The target is the Holliday junction resolvase of Fowlpox virus.

Target sequence: MIICSVDIGIKNPAYAIFNYDNTSNTIKLIAIEKSDWTKNWERSVARDLTRYNPDVVILEKQGFKSPNSKIIYFIKGFFYNSNTKVIVRNPTFKGGSYRNRKKQSIDVFIQKISEYTDYKNDILNKYTKLDDIADSFNLGLSYMESLLKKCKISKD

Starting minibinder sequence: SEERLQELEEILAETLAFKEWVKAALAEVIDELENGAGALTPERRWSLEIERVGLKQEIIDLEGEIAMERRGIARERRQQQ

The predicted pose of the binder on its target:
């Protein structure tokens, strides 16, 4: 199962691509990238989110007055008649200030990424700011951890 | 408790308000599609048609959330009887 988790934004969107093998319950990071949606954002979103033919697209829930909400509605509409499922999740990190949540996200990303890829140094050297890719990574990992938890409960 | 019931009812009120905001956004998209026909580029029309579908799906999702929240309130009210 190919999972695409998206940190939504116009200028600094990011997405992480995972392979979740539900037979062996293994997780691999296939790709993690920053993009730019400032020009023709609808076509850019469609291009970026279809590149790896995901089975699931994971989005973070936005406030209804957020400028990012329009992007969520477009993504839901774009994949409506496709084999790709769109899932909206609550934020991964709660509480504290915005700065503290971003620091938590970056710290967790750096700590955990080696469990899922051999290319940690290449990824960390490619990007000066890690916050957007860290957010996309943690969003996807949180979803897959919830799937693993449900699998253990159902085998009771 | 009365505090838990009030919290649940506040959450429901927020979800209802969000649904009304989304319905207003959908009405604006429909209006642009119907009343902007000659002025719409093919690209703008393509984008608006997709957004219309996405807004309709969001309303459906919010209706499901509202139903779940109402069941939670009903359960809490029975516990207080």
């Amino acid at each position: 199962m190919i999972i695409c988790s998206v940190d939504i934004g116009i200028k600094n969107p990011a997405y992480a691509i995972f392979n979740y093998d539900n037979t062996s319950n293994t997780i691999k990071l296939i790709a993690i990238e920053k993009s730019d949606w400032t020009k023709n954002w609808e076509r850019s979103v469609a291009r970026d989110l279809t590149r790896y033919n995901p089975d699931v697209v994971i989005l973070e829930k936005q406030g209804f007055k957020s400028p990012n909400s329009k992007i969520i509605y477009f993504i839901k509409g774009f994949f409506y008649n496709s084999n790709t499922k769109v899932i909206v999740r609550n934020p991964t990190f709660k509480g504290g200030s915005y700065r503290n949540r971003k620091k938590q996200s970056i710290d967790v990303f750096i700590q955990k990424i080696s469990e899922y890829t051999d290319y940690k140094n290449d990824i960390l050297n490619k990007y000066t700011k890690l916050d957007d890719i860290a957010d996309s990574f943690n969003l996807g990992l949180s979803y897959m951890e919830s799937l693993l938890k449900k699998c253990k409960i159902s085998k009771d | 408790s009365e505090e838990r019931l009030q919290e649940l009812e506040e959450i429901l009120a927020e979800t209802l308000a969000f649904k009304e905001w989304v319905k207003a956004a959908l009405a604006e998209v429909i209006d642009e599609l119907e009343n902007g026909a000659g002025a719409l580029t093919p690209e703008r029309r393509w984008s608006l048609e997709i957004e219309r579908v996405g807004l309709k799906q969001e309303i459906i999702d919010l209706e499901g959330e509202i139903a779940m929240e109402r069941r939670g309130i009903a359960r809490e009210r029975r516990q207080q009887q």

All structures and outcomes described here are computed predictions, and none has been checked by experiment.

The first trial changes W to E at position 21, in the binder's first helix, where the tryptophan rests against target residues F64 and Y73. Applied to the starting design, the mutation is predicted to be about binding-neutral, so the start remains the running best. E21 keeps F64 but loses Y73. Meanwhile binder V22 reaches F64 and binder E51 forms a salt bridge with target K70, which may offset the loss.

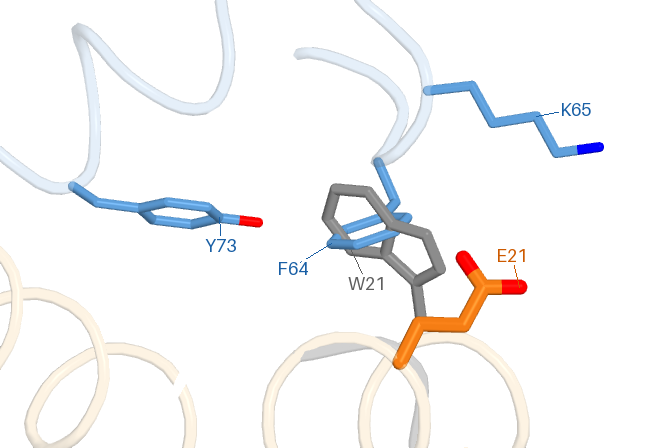
W to E at position 21, with the old side chain in gray, the new one in orange, and target F64, K65 and Y73 in blue. Dashes in these pictures mark polar contacts in a single prediction; only those that persist from model to model count as bonds in the text.

Trial 2 changes G to M at position 54, in the second helix, where the glycine only grazes target Y73, K76 and G77. The thing to know about this mutation is that it greatly weakens the predicted interaction, and it is dropped. No reliable binding pose emerges. Glycine has only a hydrogen for a side chain, so it probably permits a close approach that methionine obstructs.

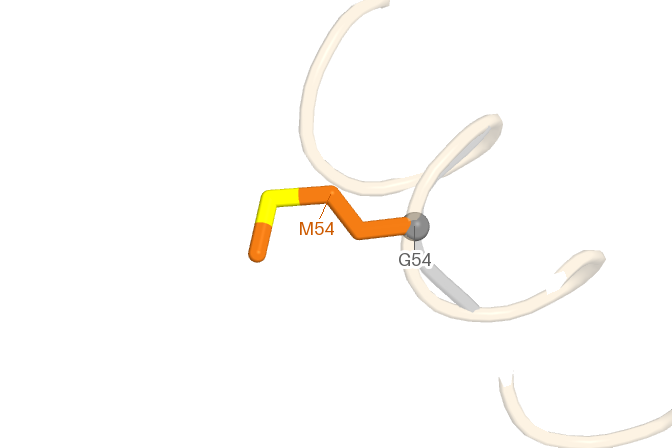
G to M at position 54, with the old binder overlaid on the new pose and no target residue near enough to draw.

Trial 3 changes F to V at position 18, a first-helix residue that lies against target F64. In this variant, predicted recognition of the target is essentially intact, and the running best stands. Valine still touches F64, suggesting that this contact does not require an aromatic ring.

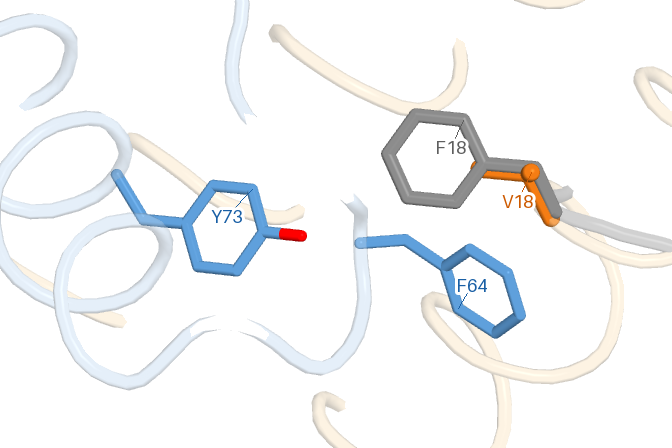
F to V at position 18, beside target F64 and Y73.

Trial 4 combines W to E at position 21 with L to N at position 55. The tryptophan contacts target F64 and Y73, and the leucine meets Y73 from the second helix. Against the target, the pair is predicted to make for a far worse binder, and it is discarded. The binder cannot be placed with confidence. Since E21 alone is tolerated, the cause may be N55, or the removal of two hydrophobic neighbors of Y73 at once.

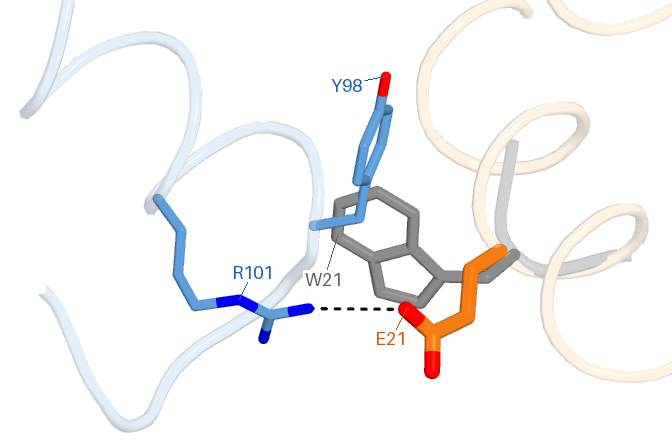
W to E at position 21, near target Y98 and R101, with the old binder overlaid on the new pose.

Trial 5 changes G to S at position 54, where the binder skims target Y73, K76 and G77. Where this mutation is made, predicted affinity falls steeply, so glycine stays. Again there is no dependable pose. That even a small, polar side chain is so costly suggests there is almost no room here.

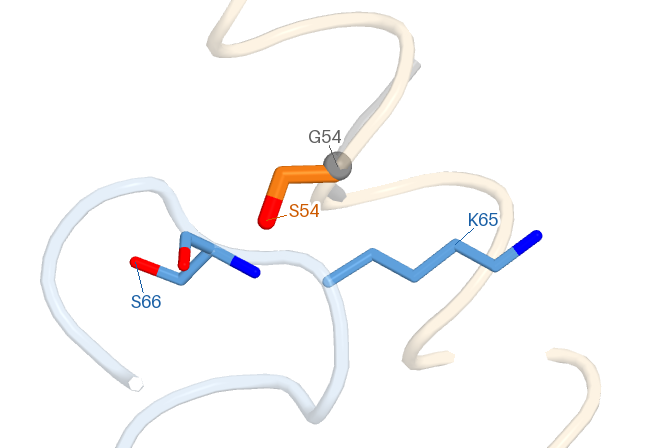
G to S at position 54, near target K65 and S66, with the old binder overlaid on the new pose.

Trial 6 changes W to M at position 21, replacing the indole that touches target F64 and Y73. In prediction, the variant looks like a better binder than the running best, and takes its place. M21 keeps F64 and gives up Y73. The contacts do not explain the gain, though a flexible hydrophobic chain may fit more easily than a bulky ring.

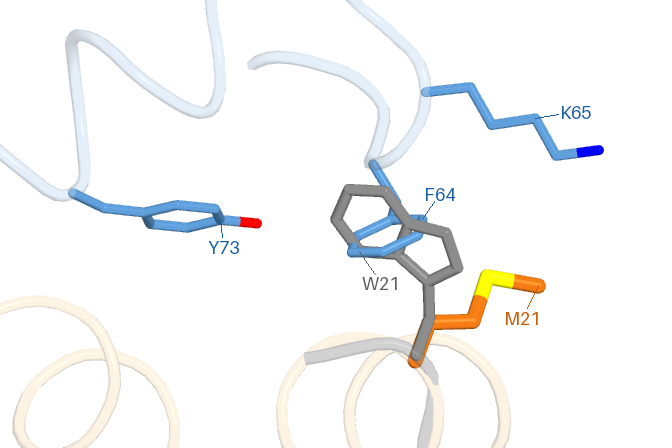
W to M at position 21, beside target F64, K65 and Y73.

Trial 7 pairs F to H at position 18 with M to E at position 21. Both original residues lean on target F64. Applied to the running best, the pair strongly disfavors predicted binding and is not kept. The binder adopts a different pose, with both new residues against target Y98 and E21 in a salt bridge with target R101. Making both positions polar may leave too little grip on F64.

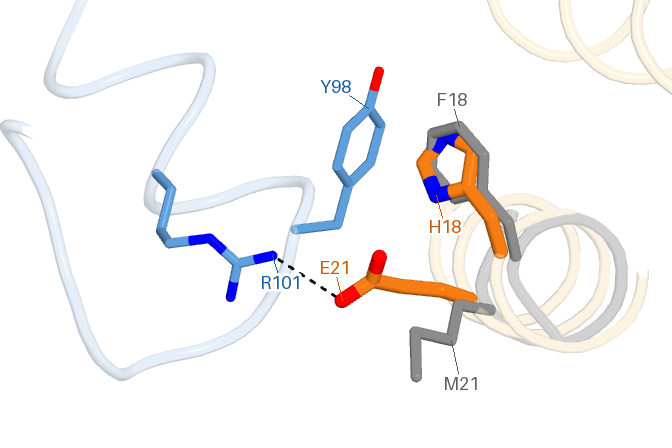
F to H at position 18 and M to E at position 21, near target Y98 and R101, with the old binder overlaid on the new pose.

Trial 8 pairs F to H at position 18 with W to R at position 46. The phenylalanine touches target F64, while the second-helix tryptophan covers target E42, R43 and F74. This combination severely weakens the modelled interaction and is dropped. No trustworthy pose results. Arginine may be a poor substitute for a broad ring beside positively charged R43, but the two mutations' effects cannot be separated here.

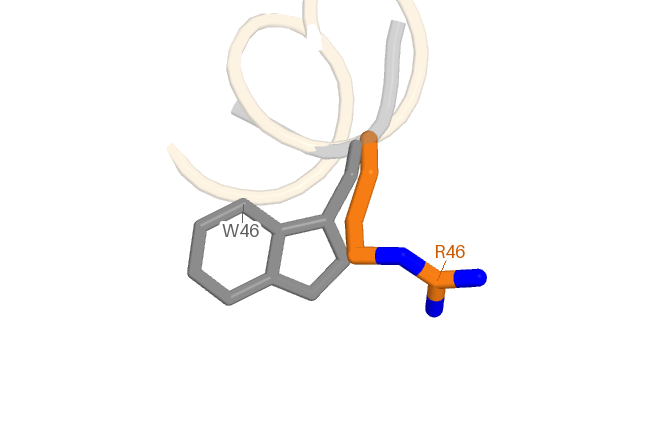
W to R at position 46, with the old binder overlaid on the new pose and no target residue within drawing range.

Trial 9 changes E to F at position 51 and L to N at position 55, both in the second helix. The glutamate lies along target K70, and the leucine against target Y73. Together they make for a better predicted binder, which becomes the running best. F51 nestles among target W41, K70 and F74. N55 retains Y73, which binder F18 and V22 now also reach, while binder S47 loses its packing against target E42. Burying a ring among aromatic neighbors is a plausible source of the gain, although this trial isolates neither mutation.

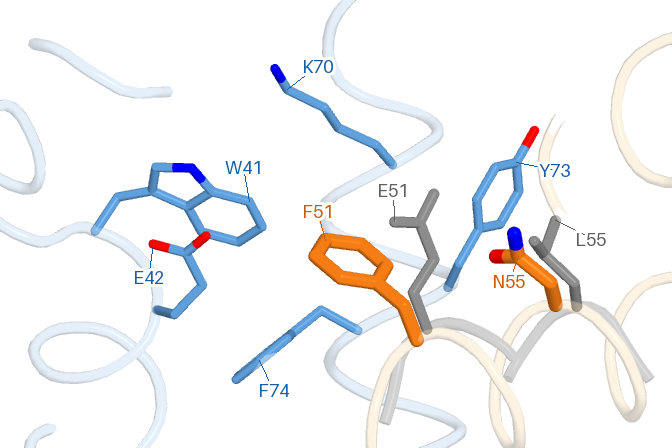
E to F at position 51 and L to N at position 55, with target W41, E42, K70, Y73 and F74.

Trial 10 changes M to E at position 21, where methionine touches target F64. With this mutation, computed affinity is roughly preserved, and M21 stays. E21 lies against target K65 instead, and binder F51 picks up target Y73 as binder F18 loses it. Position 21 appears fairly tolerant when changed alone.

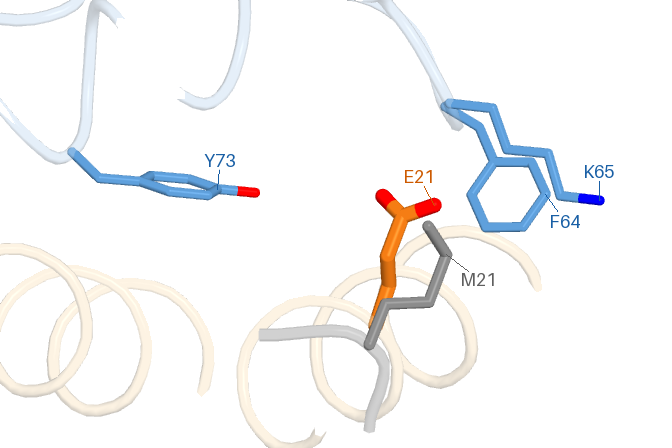
M to E at position 21, beside target F64, K65 and Y73.

Trial 11 changes W to Y at position 46, whose indole now spans target E42, R43, A46, F74 and F78. As modelled, the variant looks like a worse binder than the running best and is set aside. Tyrosine merely brushes F78, and binder E43 loses its salt bridge to target R43. New contacts from binder R44 and F51 to target E42 apparently cannot make up for the smaller ring.

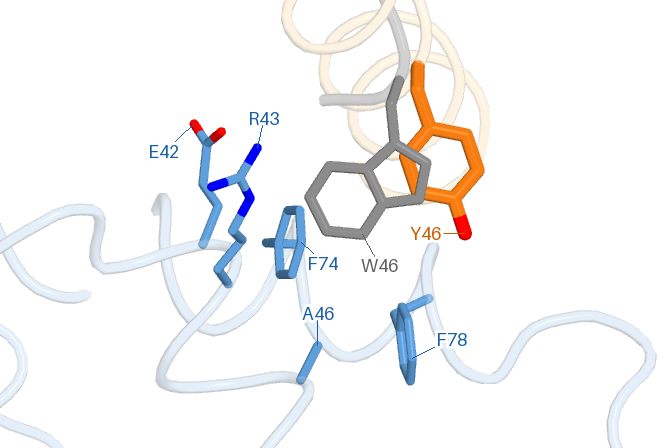
W to Y at position 46, with target E42, R43, A46, F74 and F78.

Trial 12 changes E to D at position 58, a second-helix residue that touches target Y73 and forms a salt bridge with target K76. Applied to the running best, the mutation is predicted to disfavor binding, so E58 stays. Aspartate keeps both interactions, and contacts elsewhere shift, with binder F18 losing Y73. They offer no clear explanation, but a chain shorter by one carbon may reach K76 less comfortably.

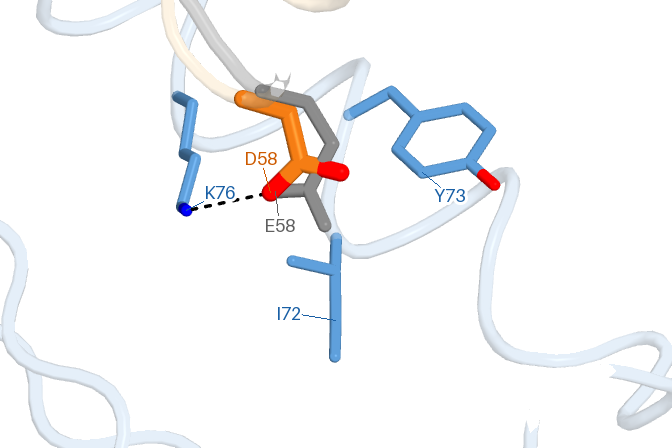
E to D at position 58, with target I72, Y73 and K76.

Trial 13 combines A to I at position 17 with W to I at position 46. The first-helix alanine touches target F64, and the tryptophan covers target E42, R43, A46, F74 and F78. The pair weakens the predicted interaction, and neither mutation is kept. I17 still meets F64, but I46 makes no consistent contact. The vacated tryptophan patch is the likelier cause, though neither mutation is tested alone.

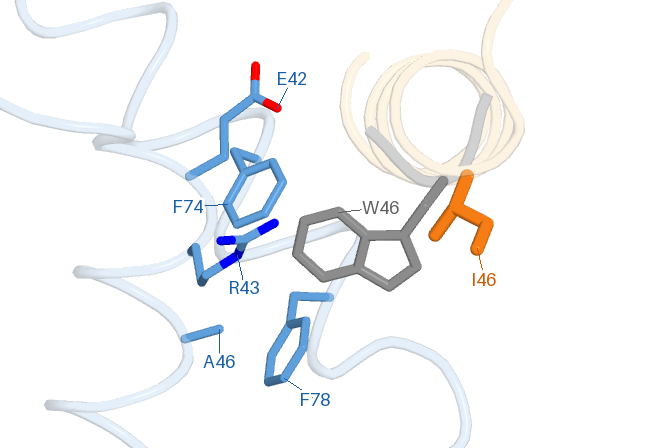
W to I at position 46, with target E42, R43, A46, F74 and F78.

Trial 14 changes E to Y at position 65, farther along the second helix, where glutamate forms a salt bridge with target K61. In this variant, predicted recognition is about the same, and the running best is unchanged. Tyrosine only grazes target K61 and V88, while binder E14 and T15 replace M21 against target F64. The salt bridge seems dispensable, or these shifts compensate for it.

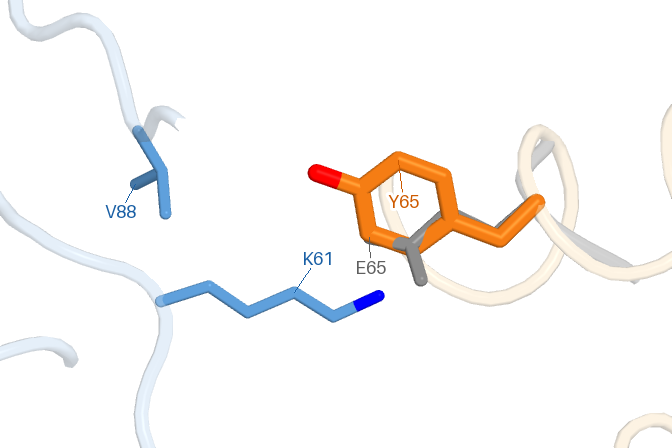
E to Y at position 65, beside target K61 and V88.

Trial 15 changes F to A at position 51, where the ring sits among target W41, K70 and F74. Against the target, this makes for a far worse predicted binder, so F51 stays. Alanine has no lasting contact, and gains at binder E43 and S47 do not rescue it. With N55 held constant, the result supports the inference that the ring drives the improvement in trial 9.

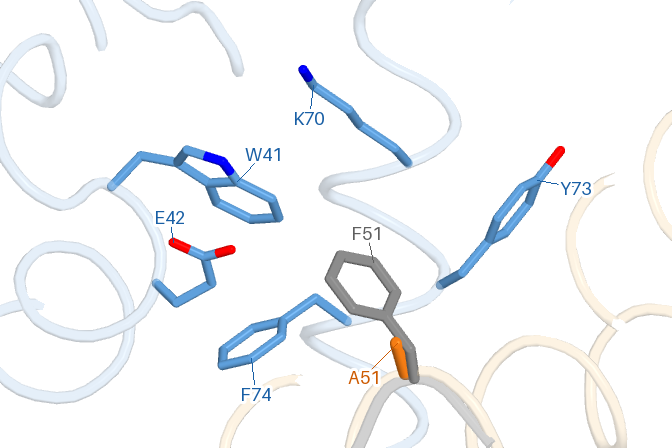
F to A at position 51, with target W41, E42, K70, Y73 and F74.

Trial 16 changes F to H at position 18, where phenylalanine contacts target F64 and Y73. Where this mutation is made, predicted affinity climbs, giving a new running best. Histidine stays against F64 and hydrogen-bonds to Y73, which binder F51 now also touches. A ring with polar nitrogens plausibly suits both a phenyl group and a tyrosine hydroxyl. The losses in trials 7 and 8 may therefore reflect the partner mutations or the absence of F51.

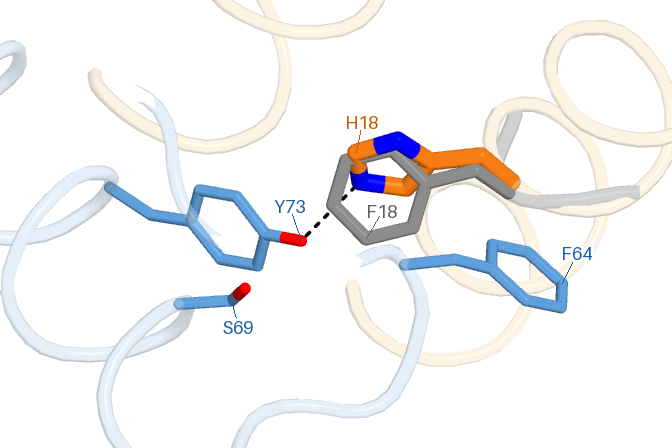
F to H at position 18, with target F64, S69 and Y73.

Trial 17 changes G to M at position 54 in this new background, where glycine still lightly touches target Y73, K76 and G77. In prediction, the variant looks like a far worse binder than the running best and is rejected. It has no reliable pose, suggesting that better contacts elsewhere cannot relieve crowding here.

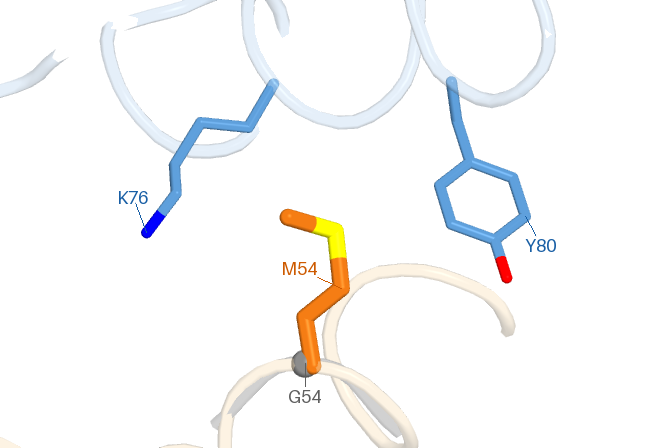
G to M at position 54, near target K76 and Y80, with the old binder overlaid on the new pose.

Trial 18 changes V to M at position 53, a second-helix residue resting on target G77 and Y80. Applied to the running best, the mutation is computed to be roughly binding-neutral, and valine stays. Methionine keeps only Y80. Binder Q57 gains target K76 and Y80, perhaps balancing contacts lost between binder W46 and target F78 and between binder N55 and target Y73.

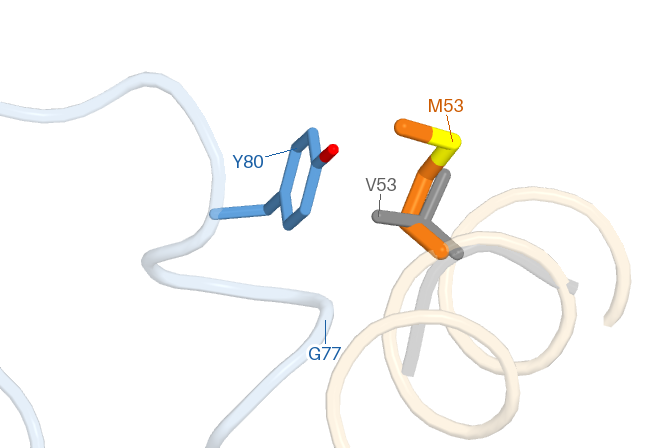
V to M at position 53, beside target G77 and Y80.

Trial 19 changes E to D at position 58, now with H18 present. The glutamate still lies against target Y73 and pairs with target K76. The mutation weakens the predicted interaction and is not kept. Aspartate again preserves both contacts, but binder H18 loses its hydrogen bond to Y73. Both aspartate variants thus disturb position 18, hinting that the shorter chain alters how the binder sits around Y73.

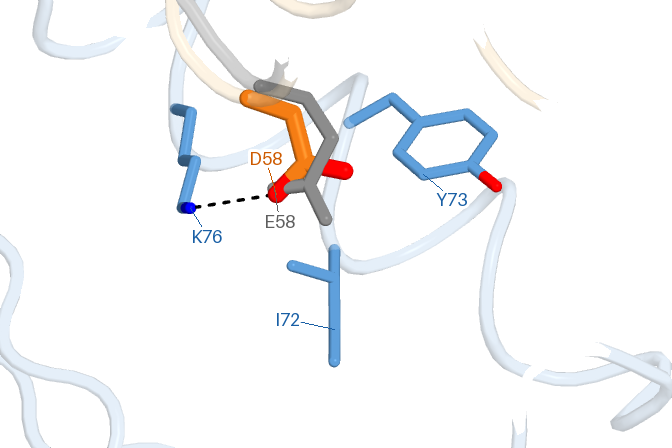
E to D at position 58, beside target I72, Y73 and K76.

The best design overall comes from trial 16 and carries H18, M21, F51 and N55. It is predicted to bind far better than the start, with a confidently modelled interface.

Final sequence: SEERLQELEEILAETLAHKEMVKAALAEVIDELENGAGALTPERRWSLEIFRVGNKQEIIDLEGEIAMERRGIARERRQQQ

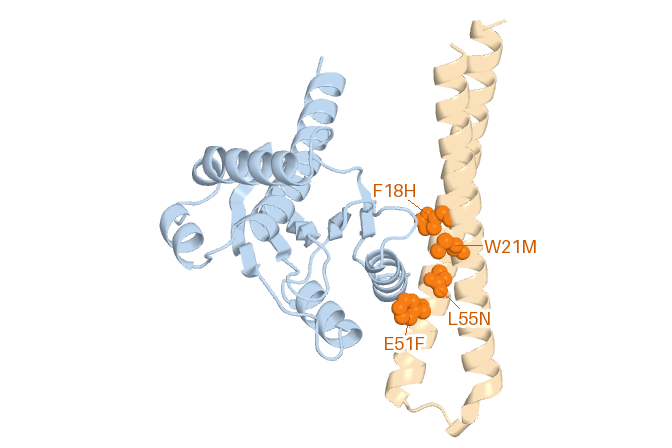
The final complex, with the target in pale blue, the binder in pale orange, and side chains that differ from the start as orange spheres.

For this target, the predictions favor a second helix with two aromatic anchors: tryptophan at position 46, across target E42, R43, A46, F74 and F78, and phenylalanine at position 51, among target W41, K70, Y73 and F74. They also favor glycine at position 54, where space appears tight, and glutamate at position 58 to reach target K76. On the first helix, histidine at position 18 suits target F64 and Y73 once both anchors are present, and methionine is preferred to tryptophan at position 21, where glutamate alone is also tolerated. Binder positions 53 and 65 accept the substitutions tried. The changes to avoid are any enlargement at position 54, smaller side chains at either anchor, and a shorter acid at position 58. Paired polar substitutions around target F64 and Y73 also call for caution, especially when the binder lacks F51.